# Reading a nanobody interface on the toxin RelE

An arginine on a helix of the addiction module toxin RelE sat at the centre of this site, with nonpolar side chains around it and acidic ones farther along. A 124-residue nanobody was mutated against that surface, each mutant being built on the best design so far, called the template. All structures and effects on binding were computational predictions, and none was measured.

RelE sequence: MYTVDYTRQALKTHSKLPRNIALQIREKMADITEDPYAQHGNVTKLQNRAGYGLRVGDWRVIYNIDRGKTIIIVIKIGTRGEVYR

Starting nanobody: EVQLLESGGGEVQPGGSLRLSCAASGFTFSDYDMSWYRQAPGKQREWVSTIFVSGKTRYAESVKGRFTISRDNAKNTLYLQMSSLRAEDTAVYYCAREDLYGSSFYTPRAVDVWGQGTLVTVKP

Predicted structure:
């Protein structure tokens, strides 16, 4: 089972999310930690950069998988326009 | 004051059943993912089951198919129905409130409020 680690910026954004969005992200990240390489709803592999994007409403969670350390690293959380810069 | 109060523990024969309850107070119960953990003598506290705000449930492999977690948001109560109990299920069982903004899952580090625990003994 993978653990989740957040970058400092991602953690800061996560702590300020609306409660319902934070709950949905947390539940979906729990699913991803169980089997990170399985097909998950609202998750796409990024085409022009490493990692994956999880969509929750207008919010996007950018994460990467470190198989060697069995961790998922949440890199950024933001709105659609903000995270793809 | 946030409180979690477990009840329903006791002695049971192998193959028996128990239902644990956890009364929650001091917070909006329906806004939190809730879990059960257990700690056998001389062992570390281990995750048993989680029920999410959405109602989705998850179970440790050692209890899957034998235990059922549920919640009643109107009564601020979390439940664990245990069946087909085995000697290795003997432990103190803890009600747990998951940290809403925590990054951890299925580990004691994910918990921000613990109950006092209720003892379940499955006789050999």
């Amino acid at each position: 089972m993978y653990t989740v680690d957040y970058t400092r910026q991602a953690l800061k954004t996560h702590s300020k999310l609306p409660r319902n969005i934070a709950l949905q992200i947390r539940e979906k990240m729990a699913d991803i930690t169980e089997d990170p390489y399985a097909q998950h709803g609202n998750v796409t592999k990024l085409q022009n950069r490493a990692g994956y994007g999880l969509r929750v409403g207008d919010w996007r969670v950018i994460y990467n998988i470190d198989r060697g350390k069995t961790i998922i690293i949440v890199i950024k959380i933001g709105t659609r326009g903000e995270v793809y810069r | 004051e946030v409180q979690l109060l477990e009840s329903g523990g006791g002695e049971v024969q192998p193959g028996g059943s128990l239902r644990l309850s956890c009364a929650a107070s001091g917070f909006t119960f329906s806004d939190y993912d809730m879990s059960w953990y257990r700690q056998a003598p001389g062992k570390q506290r281990e995750w048993v089951s989680t029920i999410f705000v959405s109602g989705k449930t998850r179970y440790a492999e050692s209890v899957k198919g034998r235990f059922t977690i549920s919640r009643d948001n109107a009564k601020n109560t979390l439940y664990l129905q245990m069946s087909s109990l085995r000697a290795e299920d003997t432990a103190v069982y803890y009600c747990a409130r998951e940290d809403l903004y925590g990054s951890s899952f299925y580990t004691p580090r994910a918990v921000d409020v613990w109950g006092q625990g209720t003892l379940v003994t499955v006789k050999p």

Numbering runs sequentially along each chain and follows no antibody scheme.

## CDR3 and the surface around RelE Arg26

The first mutant, Phe105Glu, replaced a CDR3 ring that lay against RelE Val4, Arg26, Met29, Ala30 and Thr33. The binder bearing it was predicted to stick far worse than the template, and could not be placed reliably. The likely problem was a charge on a largely nonpolar patch, where it would shed water for little return.

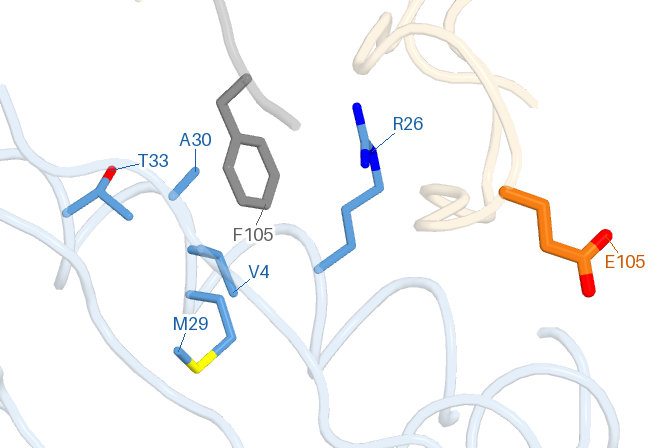
Phe105Glu overlaid on the earlier pose, with the old side chain gray, the new one orange, and RelE Val4, Arg26, Met29, Ala30 and Thr33 blue. Each close-up shows one of several predicted models, with close polar atoms joined by dashes; the discussion ignores those that don't recur across predictions.

Val53Thr, Gly102Asp and Tyr106Glu came together. Val53 in CDR2 had touched RelE Leu23, the Gly102 backbone had hydrogen-bonded to RelE Arg26, and Tyr106 had rested on RelE Met1. For predicted binding, the combination was very harmful. No dependable pose emerged. Putting polar groups against leucine and methionine may have contributed, but no single mutation could be blamed.

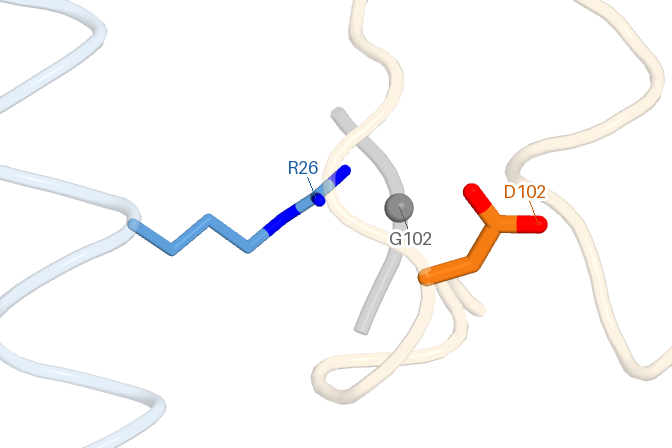
Gly102Asp beside RelE Arg26.

Leu100Glu changed a CDR3 side chain that leaned on RelE Arg19 and Leu23. Predicted affinity: much worsened. The model found no convincing arrangement for the pair. A nearby arginine can make glutamate look attractive, but this position probably needed hydrocarbon to cover Leu23 and the nonpolar stem of Arg19.

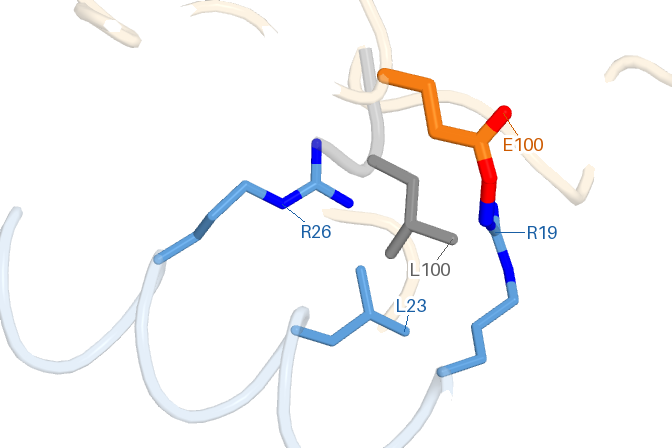
Leu100Glu with RelE Arg19, Leu23 and Arg26.

Glu98Tyr replaced the CDR3 acid that formed a salt bridge with RelE Arg26. The computed verdict on RelE was an impairment. Tyrosine only grazed the arginine, and the backbone of binder Ser104 lost its own hydrogen bond to it. A bulky, neutral ring may have disturbed how the loop held Arg26.

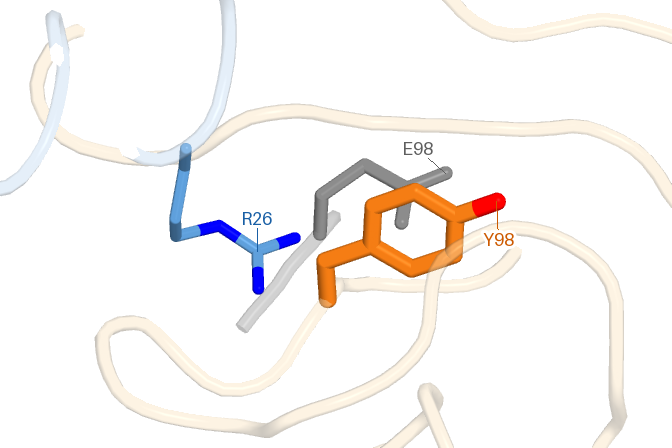
Glu98Tyr next to RelE Arg26.

## CDR2 at the acidic patch, and the middle of CDR3

Arg58His was paired with Gly102Ser. Arg58 in CDR2 had lain against RelE Glu34 in a salt bridge, while Gly102 had offered its backbone to RelE Arg26. As for this pair, the binder was predicted to bind far more tightly, and it became the template.

His58 contacted RelE Ala30, Asp31 and Glu34, hydrogen-bonding to both acids, and Ser102 kept the backbone bond. Meanwhile, the binder's own Asp31 and Asp33 lost their salt bridges to RelE Arg19 and Arg26, respectively. Histidine may have fitted the helix more closely, and serine may have steadied the loop, but their contributions were not separated.

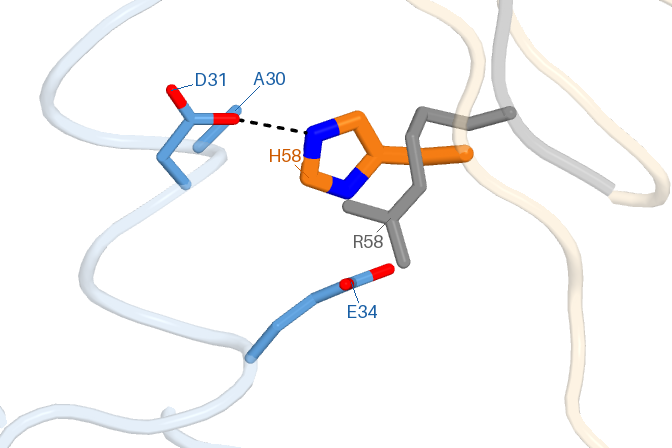
Arg58His with RelE Ala30, Asp31 and Glu34.

## Around RelE Tyr6, His14 and Ala22

Ser103Thr added a methyl group to a CDR3 residue touching RelE Tyr6. This mutant was expected to stick about as well as the template, and was not kept. Threonine reached RelE Leu11 and His14 in addition to Tyr6, so a broader footprint did not by itself bring a gain.

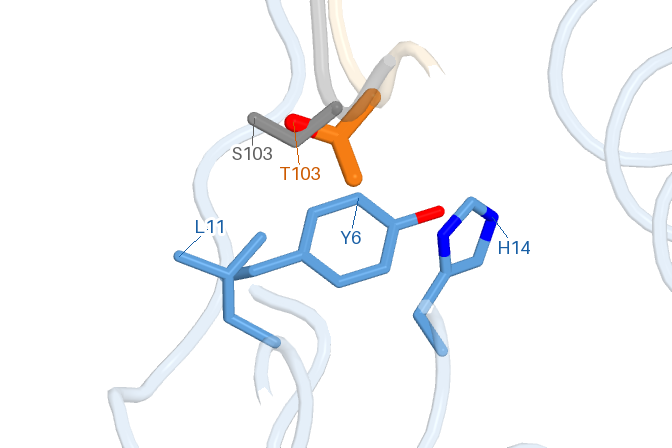
Ser103Thr among RelE Tyr6, Leu11 and His14.

Tyr101Phe removed the hydroxyl from a CDR3 ring nestled against RelE His14, Ser15, Leu17 and Ala22. Tyr101 had hydrogen-bonded to the Leu17 backbone and, through its own backbone, to His14. For modelled binding, the mutation was harmful. Phenylalanine retained only the packing with His14 and Ser15, although binder Leu100 picked up RelE Ala22. The hydroxyl probably tethered the ring to the target's loop.

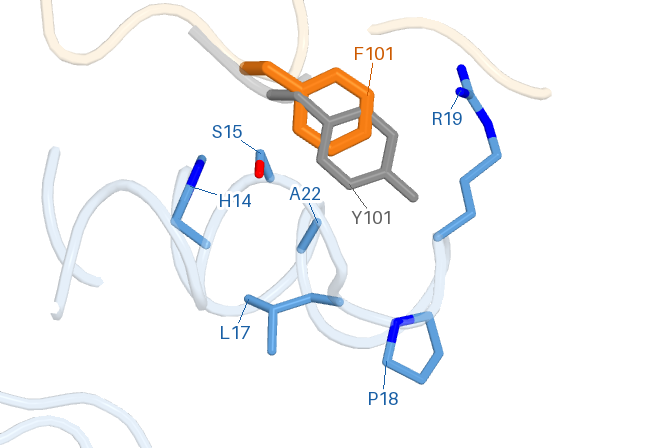
Tyr101Phe with RelE His14, Ser15, Leu17 and Ala22.

Leu100Phe, Ser103Leu and Phe105Thr were combined next. On RelE, Leu100 had covered Arg19 and Leu23, Ser103 had met Tyr6, and Phe105 had spanned Val4, Arg26, Met29 and Ala30. Computed affinity: sharply worsened. Phe100 kept the same partners, and Leu103 added contact with RelE His14 and a backbone hydrogen bond to Tyr6, but Thr105 merely brushed Arg26 and Ala30. Uncovering that nonpolar patch was the most plausible cause, though it was not isolated.

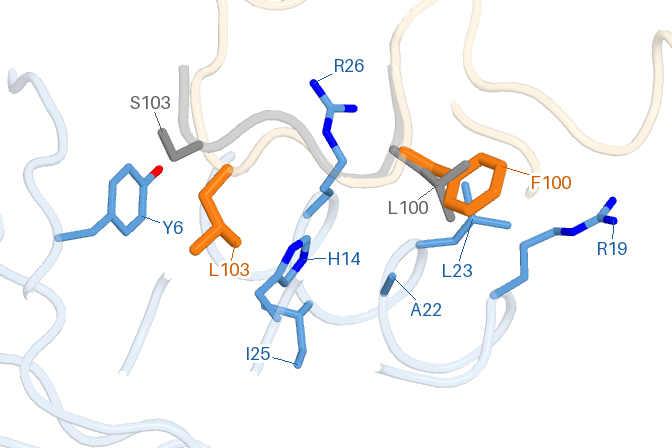
Leu100Phe and Ser103Leu with RelE Tyr6, His14, Arg19 and Leu23.

Another mutant carried Val53Gly, Ser103Asp and Ala110Pro. Val53 had sat against RelE Leu23 and Ser103 against RelE Tyr6, while Ala110 in CDR3 had hardly reached RelE Arg26. The prediction on RelE was a severe impairment. There was no trustworthy pose from which to read contacts. Lost packing, an added charge and a backbone constrained by proline were all possible causes.

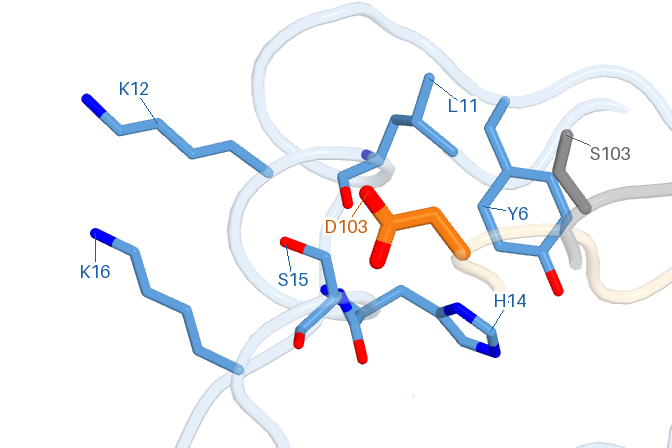
Ser103Asp overlaid on the earlier pose, near RelE Tyr6, Leu11, His14 and Ser15.

Tyr101Ser put a short alcohol in place of the ring that lay along RelE His14, Ser15, Leu17 and Ala22. With this mutation, the binder was predicted to bind far more loosely. Only the backbone hydrogen bond to His14 survived. Taken with the phenylalanine mutant, this suggested that both parts of tyrosine mattered: the ring filled the space and carried the hydroxyl out to a backbone that serine could not reach.

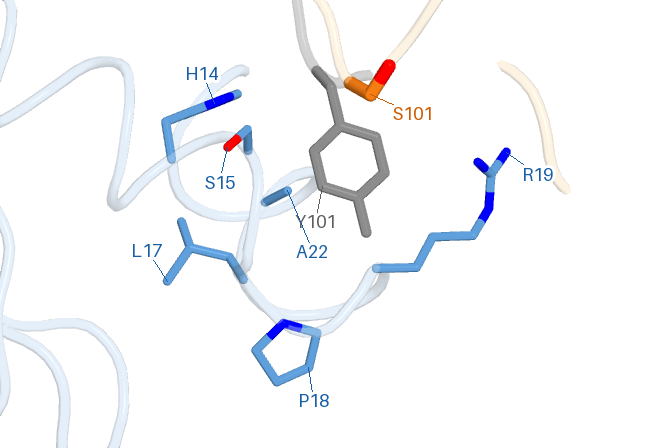
Tyr101Ser with RelE His14, Ser15, Leu17 and Ala22.

Lys56Arg, Tyr101Phe and Ser102Gly followed as a set. Lys56 in CDR2 had touched RelE Asp31, Tyr101 had hydrogen-bonded to RelE His14 and Leu17, and the Ser102 backbone had held RelE Arg26. The binder bearing them was modelled as sticking far worse than the template.

Arg56 met RelE Glu27 and formed a salt bridge with RelE Asp31, and binder Asp33 regained its bridge to Arg26. However, Phe101 lacked the tyrosine's hydrogen bonds, and Gly102 scarcely met Arg26. The added ion pairs apparently could not offset the losses in CDR3.

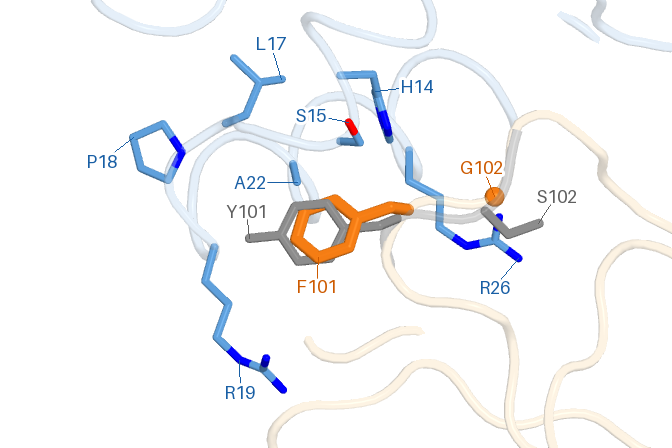
Tyr101Phe and Ser102Gly with RelE His14, Ser15, Leu17, Ala22 and Arg26.

## The RelE helix from Arg19 to Arg26

Leu100Val shortened the side chain resting on RelE Arg19 and Leu23. For predicted binding, it was beneficial, and this mutant became the template. Valine kept those neighbours and added RelE Ala22. Unlike glutamate, it preserved the nonpolar character of the position, and its compact, branched shape probably sat more snugly against the helix than leucine had.

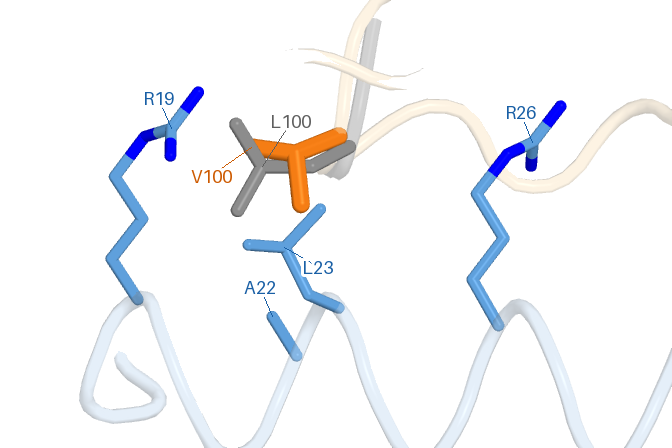
Leu100Val with RelE Arg19, Ala22, Leu23 and Arg26.

Glu98Asp trimmed a methylene from the acid paired with RelE Arg26. Expected affinity: maintained, so the template kept glutamate. Aspartate made no persistent contact with the target, which suggested that the direct salt bridge was dispensable. Unlike tyrosine, it left the backbone bond from binder Ser104 to Arg26 intact. A modestly sized acid near the arginine may have been enough.

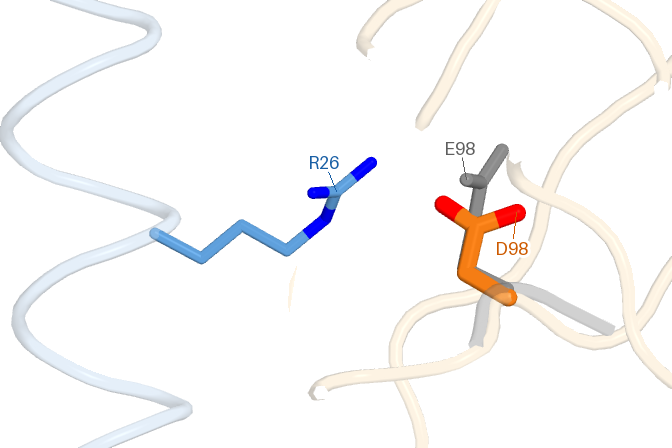
Glu98Asp beside RelE Arg26.

## RelE's N-terminus and the neighbouring helix face

Asp31Gln in CDR1 came with Ser104Ala and Tyr106Val. The backbones of binder Asp31 and Ser104 had hydrogen-bonded to RelE Arg19 and Arg26, respectively, and Tyr106 had contacted RelE Met1. The computed verdict was a wash, and the template stayed as it was. Those interactions all persisted, although binder His58 no longer rested against RelE Glu34. Bonds made through the backbone can survive a change of side chain, which likely explained part of this tolerance.

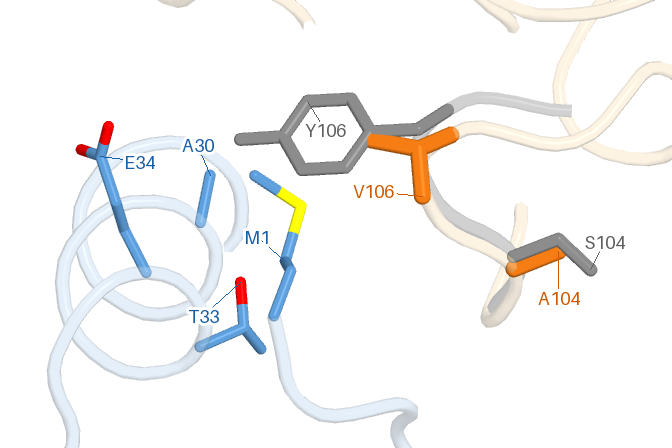
Tyr106Val and Ser104Ala with RelE Met1, Ala30, Thr33 and Glu34.

Val53Thr and Phe105Leu changed the valine on RelE Leu23 and the ring on RelE Val4, Arg26, Met29 and Ala30. With this pair, the binder was predicted to bind much like the template, and neither mutation was adopted here. Thr53 only skimmed Leu23, while Leu105 gave up Val4 but covered the rest. Leucine apparently supplied the nonpolar bulk that glutamate and threonine had lacked at position 105.

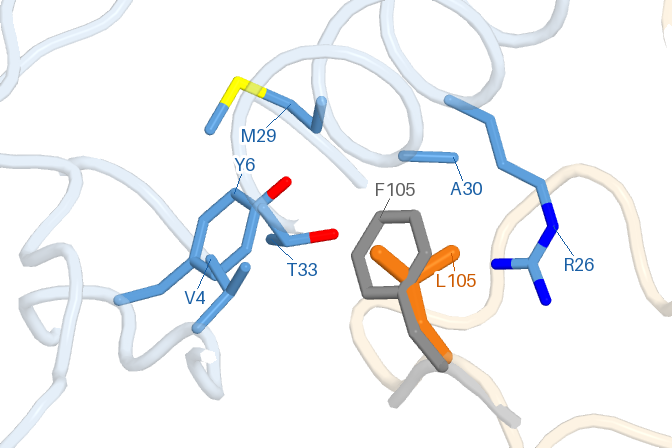
Phe105Leu with RelE Val4, Arg26, Met29 and Ala30.

Ser103Thr, Phe105Leu and Tyr106Asn were then made together. The old residues had touched RelE Tyr6, the patch around RelE Met29, and RelE Met1, respectively. The binder bearing these mutations was predicted to stick better than the template, and replaced it.

Thr103 reached RelE Tyr6, Leu11 and His14, Leu105 covered RelE Arg26, Met29 and Ala30, and Asn106 was nearly clear of Met1. Hydrogen bonds from binder His58 to RelE Glu34 and from the Tyr101 backbone to RelE His14 disappeared. The contacts did not clearly explain the gain. Ser103Thr had been neutral alone and Phe105Leu neutral in a pair, but Tyr106Asn was never isolated, so the credit belonged to the combination.

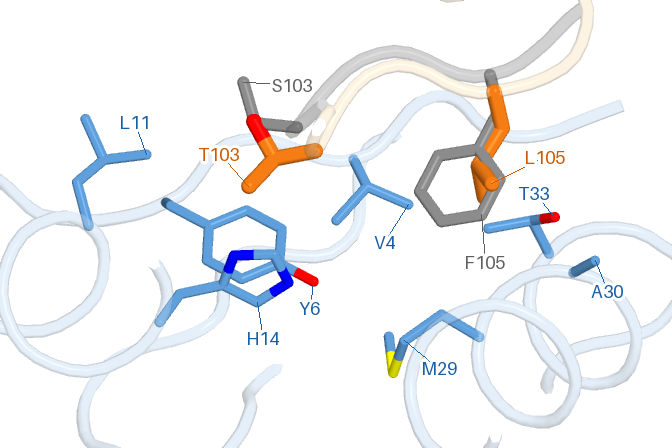
Phe105Leu and Ser103Thr with RelE Tyr6, Leu11, His14, Met29 and Ala30.

Asp33Thr, Glu98Ala and Ser102Thr all bordered RelE Arg26. Asp33 in CDR1 had lightly touched it and RelE Leu23, Glu98 had formed the salt bridge, and Ser102 had bonded through its backbone. For computed binding, the set was very harmful.

Thr33 and Ala98 made only glancing contact, and Thr102 lay against Arg26 without the hydrogen bond. Binder Ser104 lost its bond too, and Leu105 slipped off RelE Arg26 and Met29 toward Thr33. The arrangement around the arginine seemed to have come apart, though the responsible mutation could not be singled out.

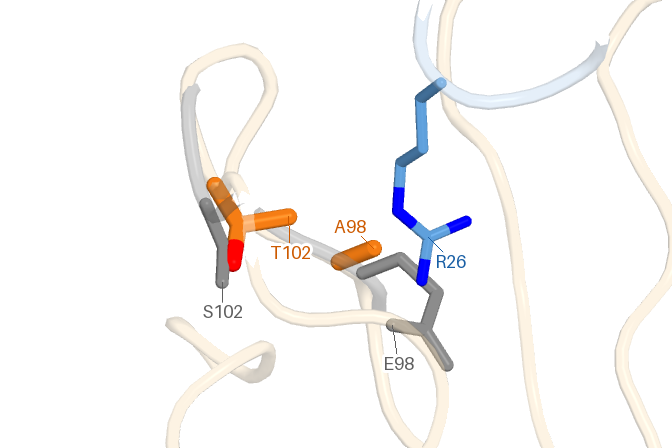
Ser102Thr and Glu98Ala around RelE Arg26.

## The interface as a whole

The best design carried Arg58His, Leu100Val, Gly102Ser, Ser103Thr, Phe105Leu and Tyr106Asn. It had a confidently modelled interface and was predicted to bind far better than the starting nanobody.

Final nanobody: EVQLLESGGGEVQPGGSLRLSCAASGFTFSDYDMSWYRQAPGKQREWVSTIFVSGKTHYAESVKGRFTISRDNAKNTLYLQMSSLRAEDTAVYYCAREDVYSTSLNTPRAVDVWGQGTLVTVKP

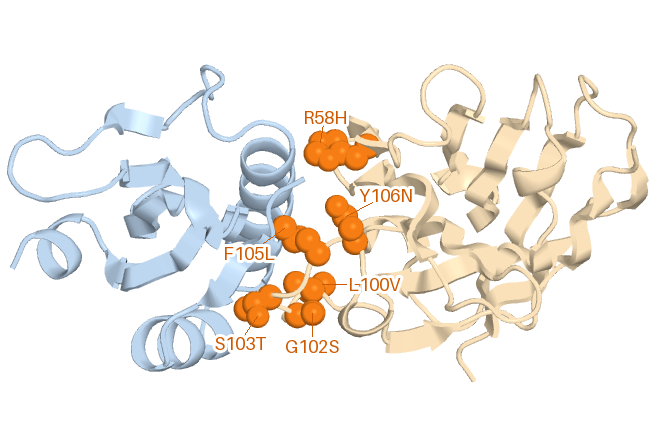
The final complex, with RelE pale blue, the binder pale orange, and side chains that differ from the start as orange spheres.

The predictions favored a CDR3 that held RelE Arg26 through the backbones of binder residues 102 and 104, with glutamate or aspartate at 98. Around that core, they favored tyrosine at 101 to reach the target's loop backbone, a compact hydrophobe such as valine at 100, and leucine or phenylalanine at 105. Histidine at 58, facing RelE's acidic patch, did well together with serine at 102, as did threonine at 103 and asparagine at 106 alongside Leu105.

They disfavored acids at 100 or 105, loss of either the ring or the hydroxyl at 101, and tyrosine at 98. Combinations that put a small polar residue at 105 or broke the backbone bonds to Arg26 also fared badly. On this surface, nonpolar fit and well-placed hydrogen bonds were a better guide to predicted binding than added salt bridges.